The starting design was a 66-residue minibinder of three helices, modelled against a membrane protein from Lysobacter.

Target sequence: MKNQIASLALLLSLGLAGPSHAAGIGDTGTVEESDGNISIEGTNIERSFVGTGGQLQIVGSNNRITVSGPLTSVTVDGAGNTVQVDSVKRVEITGAGSKVYYKSAPTKNGRPASSVTGIGSSVSKR

Starting binder sequence: SDEDREKIVLDELKTLMGYAPQMSPELMIKLLDKLQKRVESYGSPSHNYLIELIKMLKNFFRKKIQ

Structure prediction before any mutation:
């Protein structure tokens, strides 16, 4: 009990950093590509990929990902992630401060089907 | 690794807490619950203290709903 309370107090005292954009400091995680799908679980990862119609999944925080070429879907779960894609049909964002930018969408209205849960998160055309 | 996942979760919690003044307690609890379930899915006892921390944070925000 006492040690957990001290750990909580320590974590709260470190909360002054806020949204951090310091790339390369403490980058951590795993990047996997399989069958045209790209899966990222990490923090502070900055990477570029070539899309071939698959899915991009990002889990974690403060990642900056760029994908050239087409994707069927982008899913972002976490906080402070930024994704730039050329083409995407569907986007789902859960978490605070995450943004997805797209150039085009192969849909009737030119916009991806989007679901955004969280403050400061958005899907925007670039 | 278990250590990598620990770092990712702690950084995510820190970033999420930075947005707390801008969101409702109900939304914060929903996001914390999703993070808790992700940490539970890792299946590692070394992460049990993170699950406890998230539960304490959820309880803190539940008291604000009144």

All structures and outcomes described here were computed, and none was tested in the laboratory.

The binder laid its first two helices across target strands and loops rich in glycine and other small residues. On helix 1, R5 formed a salt bridge with target E41, I8 lay over target E41, G42 and T43, and Y19 covered target A96 and G97. Between them, D11 and T15 supplied hydrogen bonds. M23, in the following loop, rested on target I119. On helix 2, K34 and R38 met target D77, while Y42 hydrogen-bonded to target E41. Helix 3 reached the target's N-terminal helix through L53. Throughout, residues belong to the binder unless marked as the target's.

## Trial 1

With the swaps T15I, K34H, M56K and F60W, the design came out ahead in the prediction. I15 gave up threonine's hydrogen bond to target N62 but stayed against target A79, a natural partner for a nonpolar side chain. H34 hydrogen-bonded to target D77, whereas lysine had bonded to target T94. On helix 3, the larger W60 reached target Q4 and I5, position 56 stayed out of contact, and L53 left target L11. No single swap could be credited, and all four entered the working design, the best so far.

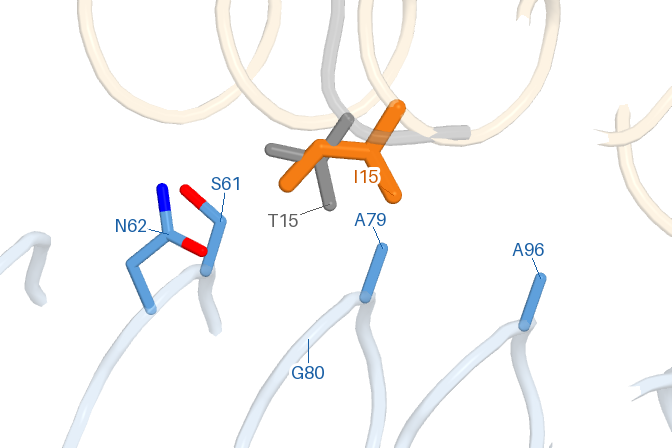
T15I near target N62 and A79, with the old side chain in gray, the new one in orange and target residues in blue. Throughout, dashed lines are the polar contacts of just the one model drawn; the text follows the consensus of the predictions, so the two can differ.

## Trial 2

R5N, D11H and M23Y were predicted to be severely damaging. The old residues had supplied the salt bridge to target E41, hydrogen bonds to target T43 and N62, and packing against target I119. The variant could not be placed reliably, so its contacts were unknown. Short, neutral asparagine could not have replaced arginine's charge pairing, which was one plausible cost.

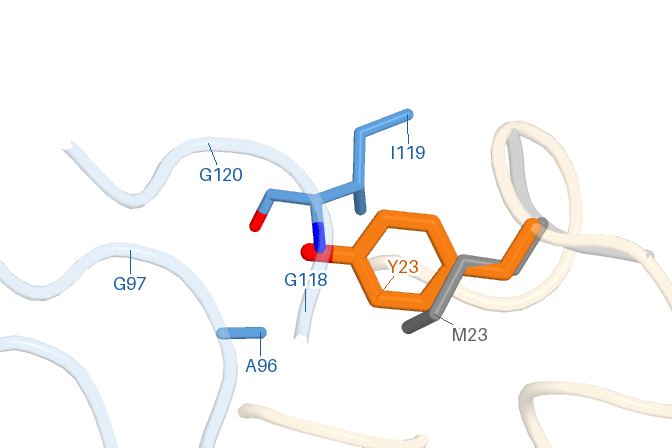
M23Y near target G118 and I119, with the variant laid onto the earlier pose.

## Trial 3

After D11S and K30I, the modelled interaction got stronger. S11 hydrogen-bonded to target S61 in place of aspartate's bonds to target T43 and N62. On helix 2, I30 lost lysine's contact with target T117, and elsewhere W60 slipped off target Q4. A small, neutral hydroxyl may have suited this fairly acidic face better than a carboxylate, although D11S was not tested alone. Both swaps were carried forward.

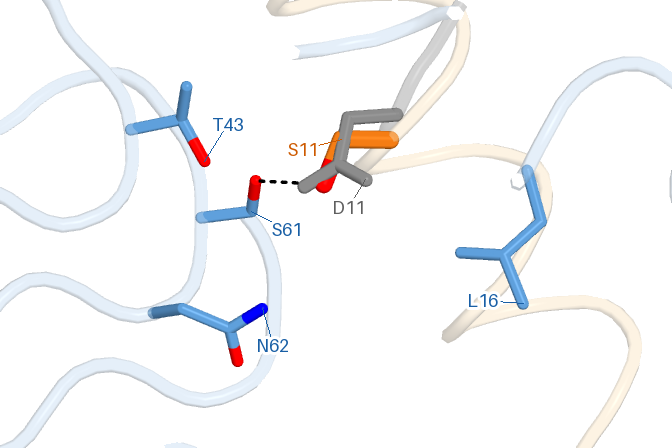
D11S among target T43, S61 and N62.

## Trial 4

H34K and W60F, which restored two starting residues, came out behind in the prediction. K34 touched only target T94, losing histidine's hydrogen bond and packing with target D77, and R5 stopped packing against target E41. Neither residue at position 60 held a steady contact, which made position 34 the likelier cause. The working design kept H34 and W60.

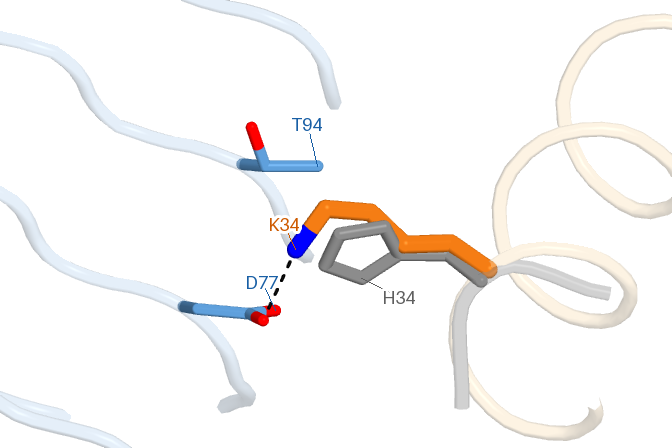
H34K beside target D77 and T94.

## Trial 5

K7N, I8E, I15G and H34N made the modelled interaction far weaker, leaving no dependable placement. K7 had lacked a steady partner, but I8 had covered target E41 to T43, I15 had met target A79, and H34 had bonded to target D77. Glutamate at position 8 probably brought like charges together near target E41, while glycine at 15 removed a packing side chain and may have loosened the helix.

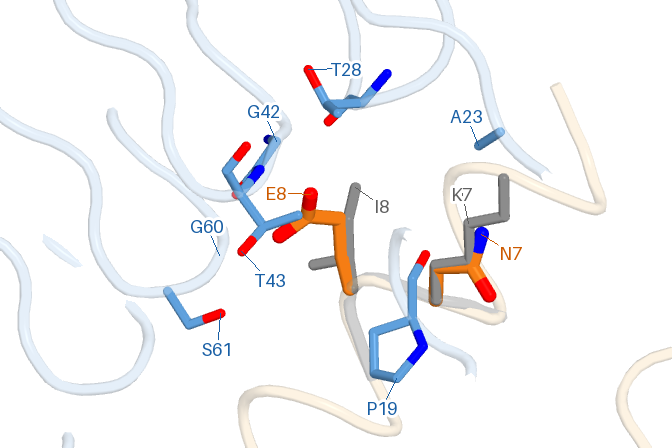
I8E and K7N overlaid on the earlier pose, near target T28, G42, T43 and G60.

## Trial 6

The variant carrying D4T, K14N and Y19Q fell far behind in the prediction. It did gain contacts: T4 hydrogen-bonded to the backbone of target D27, N14 bonded to target S13, and several binder leucines met the target's N-terminal helix. However, Q19 only grazed target I119, where tyrosine had covered target A96, G97 and I119, and L31 left target G95. The new contacts apparently did not make up for the packing lost over these loops.

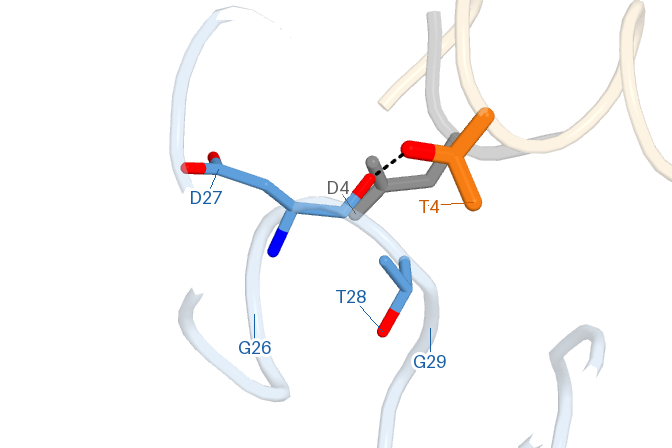
D4T beside target G26, D27, T28 and G29.

## Trial 7

Combining I8H, L13W, M23F and W60Y was predicted to be highly damaging, and no trustworthy pose emerged. L13 and W60 had made no steady contact in the working design, so suspicion fell on I8, over target G42 and T43, and M23, against target I119. A polar ring at position 8 may have fitted poorly so close to the target's backbone.

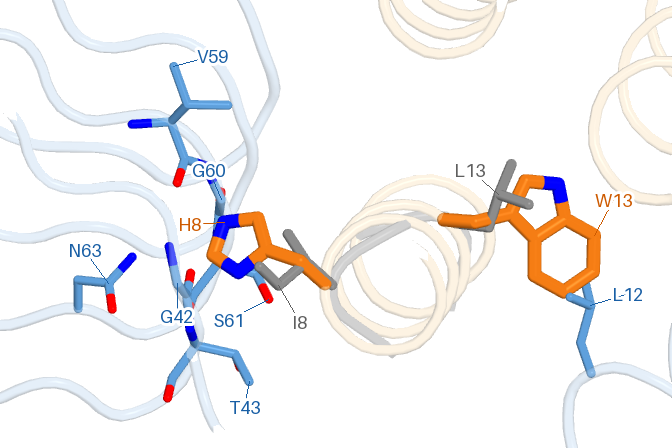
I8H and L13W superimposed on the earlier pose, with target L12, G42, T43 and G60.

## Trial 8

R5H, I15V, H34K and W60F weakened the modelled interaction. H5 scarcely reached target E41, and that salt bridge disappeared. V15 still met target A79, F60 touched target I5, and K7 and Y42 gained packing. This time K34 formed a salt bridge with target D77 and a hydrogen bond to target T94, so lysine did not necessarily forfeit its acidic partner. Losing R5 was a plausible cost, though the set also included the pair from trial 4.

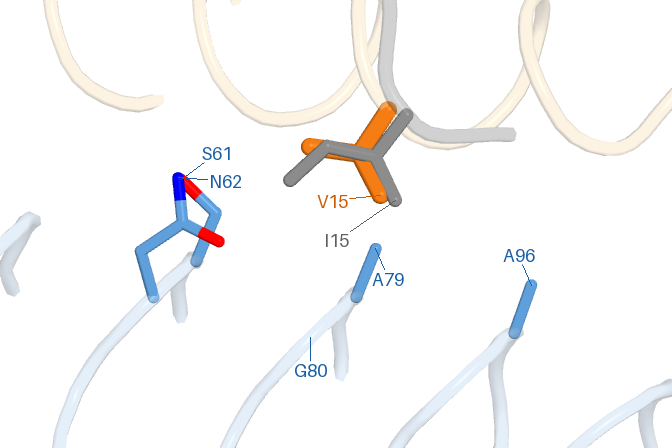
I15V near target N62, A79 and G80.

## Trial 9

D4H, L13D, Q22Y and L57V left the design far behind in the prediction, without a reliable pose. D4 had only brushed target T28 and G29, Q22 had brushed target I119, and neither leucine had a steady target partner. These contacts did not explain so large a loss. Replacing the leucines may have disturbed the binder's own fold.

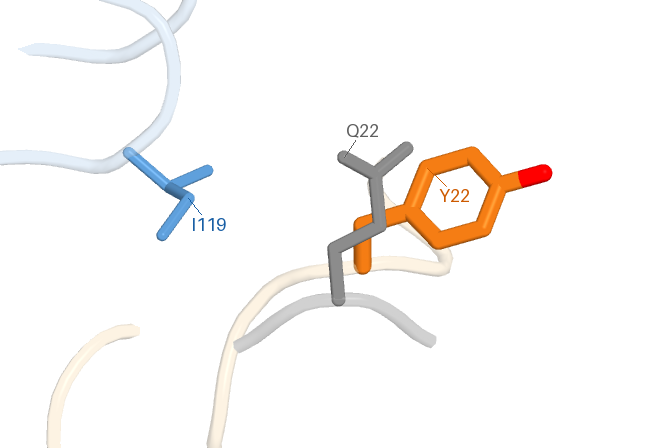
Q22Y next to target I119, with the variant set onto the earlier pose.

## Trial 10

K14E, Q22E and S46R were predicted to be tolerated, with essentially no change. E14 came just within reach of target L12, E22 skimmed target I119 as glutamine had, and position 46 on helix 3 stayed out of contact. Such peripheral sites seemed able to absorb changes of charge. The working design remained that of trial 3.

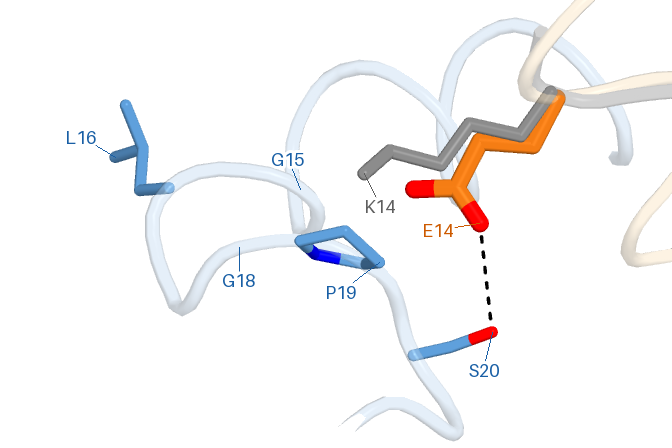
K14E near target G15, L16 and P19.

## Trial 11

With K7E and H34Y, the modelled interaction got weaker. E7 gained packing and a hydrogen bond with target T28, where lysine had had no steady contact. Y34 kept target T94 but lost target D77. The longer tyrosine may have been unable to position its polar group as histidine did, although the charge reversal at 7 could also have contributed.

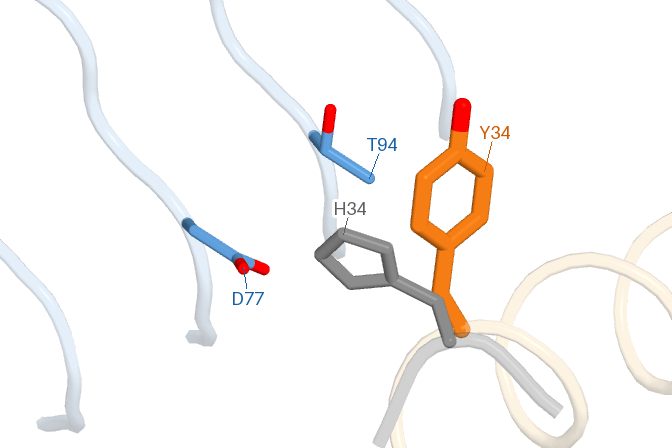
H34Y beside target D77 and T94.

## Trial 12

The pair Y19M and L57T came out behind in the prediction. M19 still covered target A96, G97 and I119, but L31 lost target G95, as in trial 6. T57 made only a glancing new contact with target Q4. A flexible chain may have covered the loops less well than a flat ring, or threonine may have unsettled helix 3.

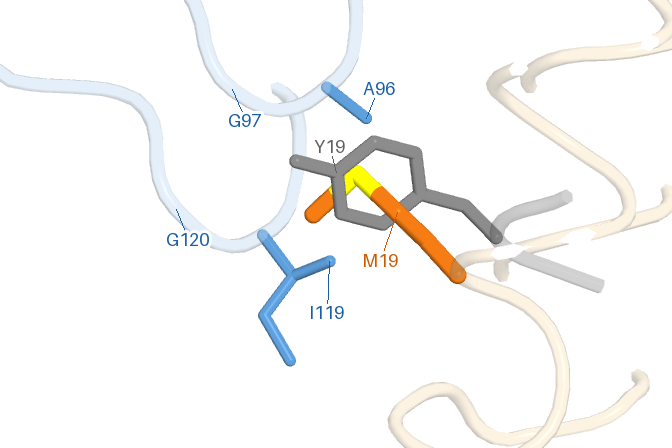
Y19M against target A96, G97, I119 and G120.

## Trial 13

K14E, Q22E and M28A were predicted to be advantageous, and all joined the working design. Positions 14 and 28 had no steady target contact before or after, and E22 remained at the fringe of target I119, so the contacts offered no explanation. Trial 10 had included the same glutamates without a gain. That hinted at M28A on helix 2, perhaps acting through the binder's internal packing, unless S46R had masked a benefit earlier.

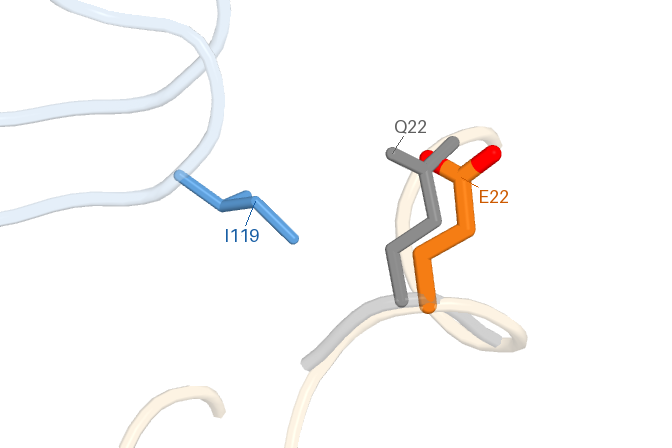
Q22E next to target I119.

## Trial 14

I8Y, L16A, L27M and H34K sharply weakened the modelled interaction, and the binder found no convincing position. I8 had fitted against target E41, G42, T43 and G60, where tyrosine was probably too bulky. The other swaps altered residues touching target A96, G118, D77 and T94, so the cause could have been shared.

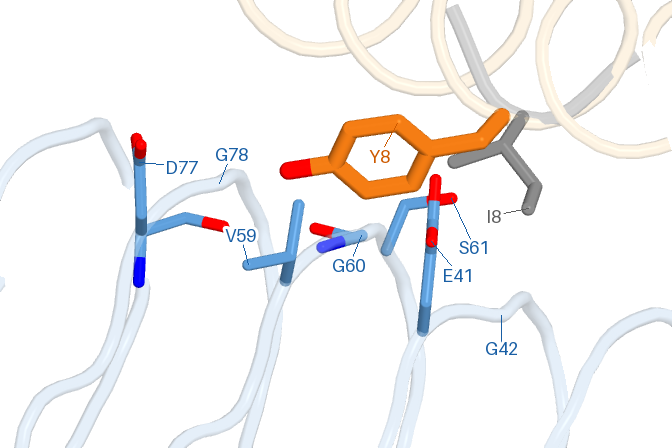
I8Y laid onto the earlier pose, among target E41, G42, V59 and G60.

## Trial 15

Together, R5K, I15H, Y19F and H34Y were predicted to be very damaging, with no pose firm enough to interpret. K5 retained a positive charge and F19 an aromatic ring, but H15 put a polar ring where isoleucine had met target A79. Y34 had already failed to engage target D77 in trial 11. These last two swaps were the likelier culprits, though even conservative changes can alter reach and hydrogen bonding.

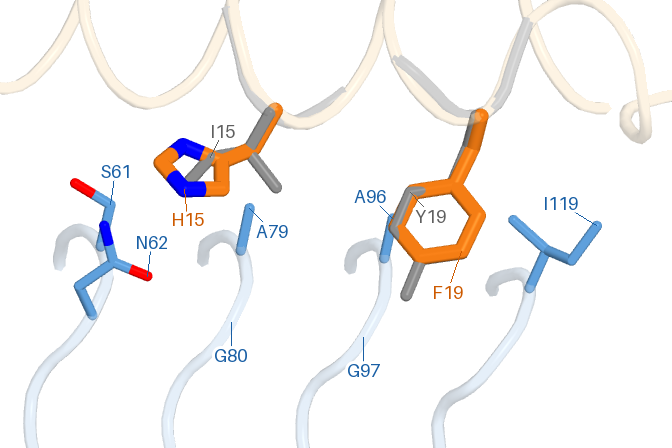
Y19F and I15H overlaid on the earlier pose, near target A79, A96, G97 and I119.

## Trial 16

S46R, K58M and F61Y put the design ahead in the prediction and were carried forward. All lay on helix 3, and none touched the target steadily before or after. Nearby L53 gained contact with target L8, so the benefit may have come indirectly, from a shift in how this helix sat.

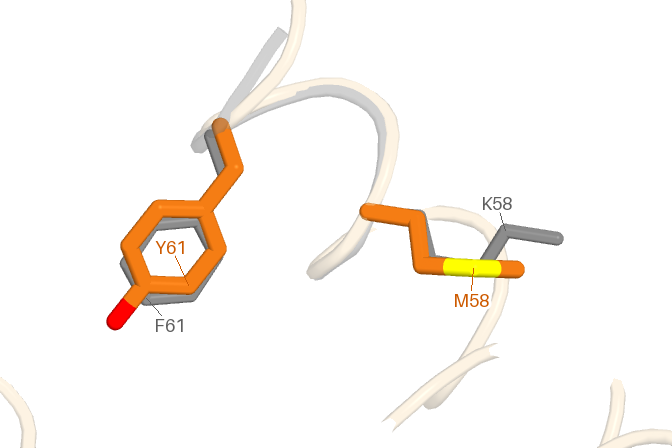
F61Y and K58M, with the old binder laid onto the new pose and no target residue close enough to draw.

## Trial 17

After D4N, E12L and Y19M, the modelled interaction was much weaker and its geometry uncertain. D4 had rested on target T28, and Y19 had spanned target A96, G97, I119 and G120. E12 had lain against target G78, close to the like charge of target D77. Removing that charge might have looked helpful, but any benefit was lost in this combination.

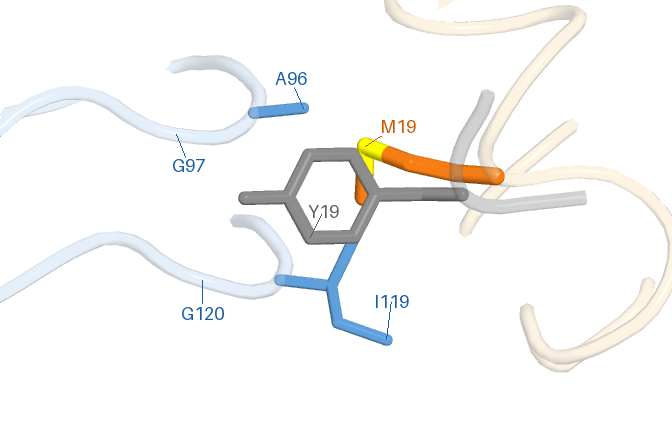
Y19M superimposed on the earlier pose, beside target A96, G97, I119 and G120.

## Trial 18

Y19M, M23L and R38I came out far behind in the prediction, with no credible placement. R38 had lain against target V59 and formed a salt bridge with target D77, which isoleucine could not reproduce. Y19 and M23 had both contacted target I119. Disturbing a charge pair and the loop packing together probably removed too much support.

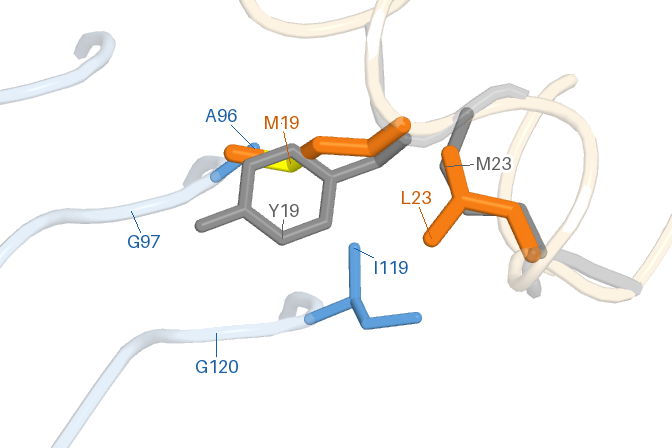
Y19M and M23L set onto the earlier pose, near target A96, G97, I119 and G120.

## The final design and what the predictions favored

The best design overall was the working design from trial 16: SDEDREKIVLSELEILMGYAPEMSPELAIILLDHLQKRVESYGSPRHNYLIELIKKLMNWYRKKIQ

It carried D11S, K14E, T15I, Q22E, M28A, K30I, K34H, S46R, M56K, K58M, F60W and F61Y. It came out far ahead of the start in the prediction, with a confidently modelled interface.

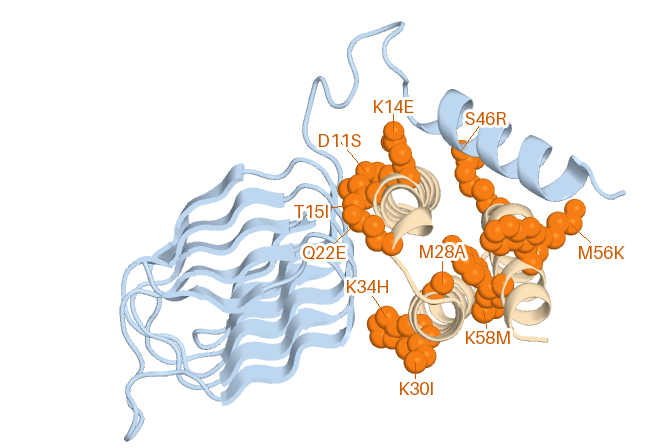
The final complex, with the target in pale blue, the binder in pale orange and side chains that differ from the start as orange spheres.

The predictions favored close packing over the target's small residues: a branched, nonpolar isoleucine at 8 over target G42 and G60, another at 15 against target A79, and tyrosine's flat ring at 19 across target A96, G97 and I119. M23, L27 and L31 extended this nonpolar cover along target T117 to I119, while L53 and W60 touched the N-terminal helix less consistently.

They also favored partners for the target's acidic side chains, with R5 and Y42 at target E41, and H34 and R38 at target D77. A small, neutral serine at 11 suited target S61.

Because swaps always came in groups, these preferences remained inferences. The predictions disfavored sets that put charge or rings at 8, glycine or histidine at 15, or replacements at R5, Y19, M23, H34 or R38. Added hydrogen bonds at the edges did not rescue designs with weakened central contacts, whereas some swaps away from the interface brought predicted gains when those contacts were preserved.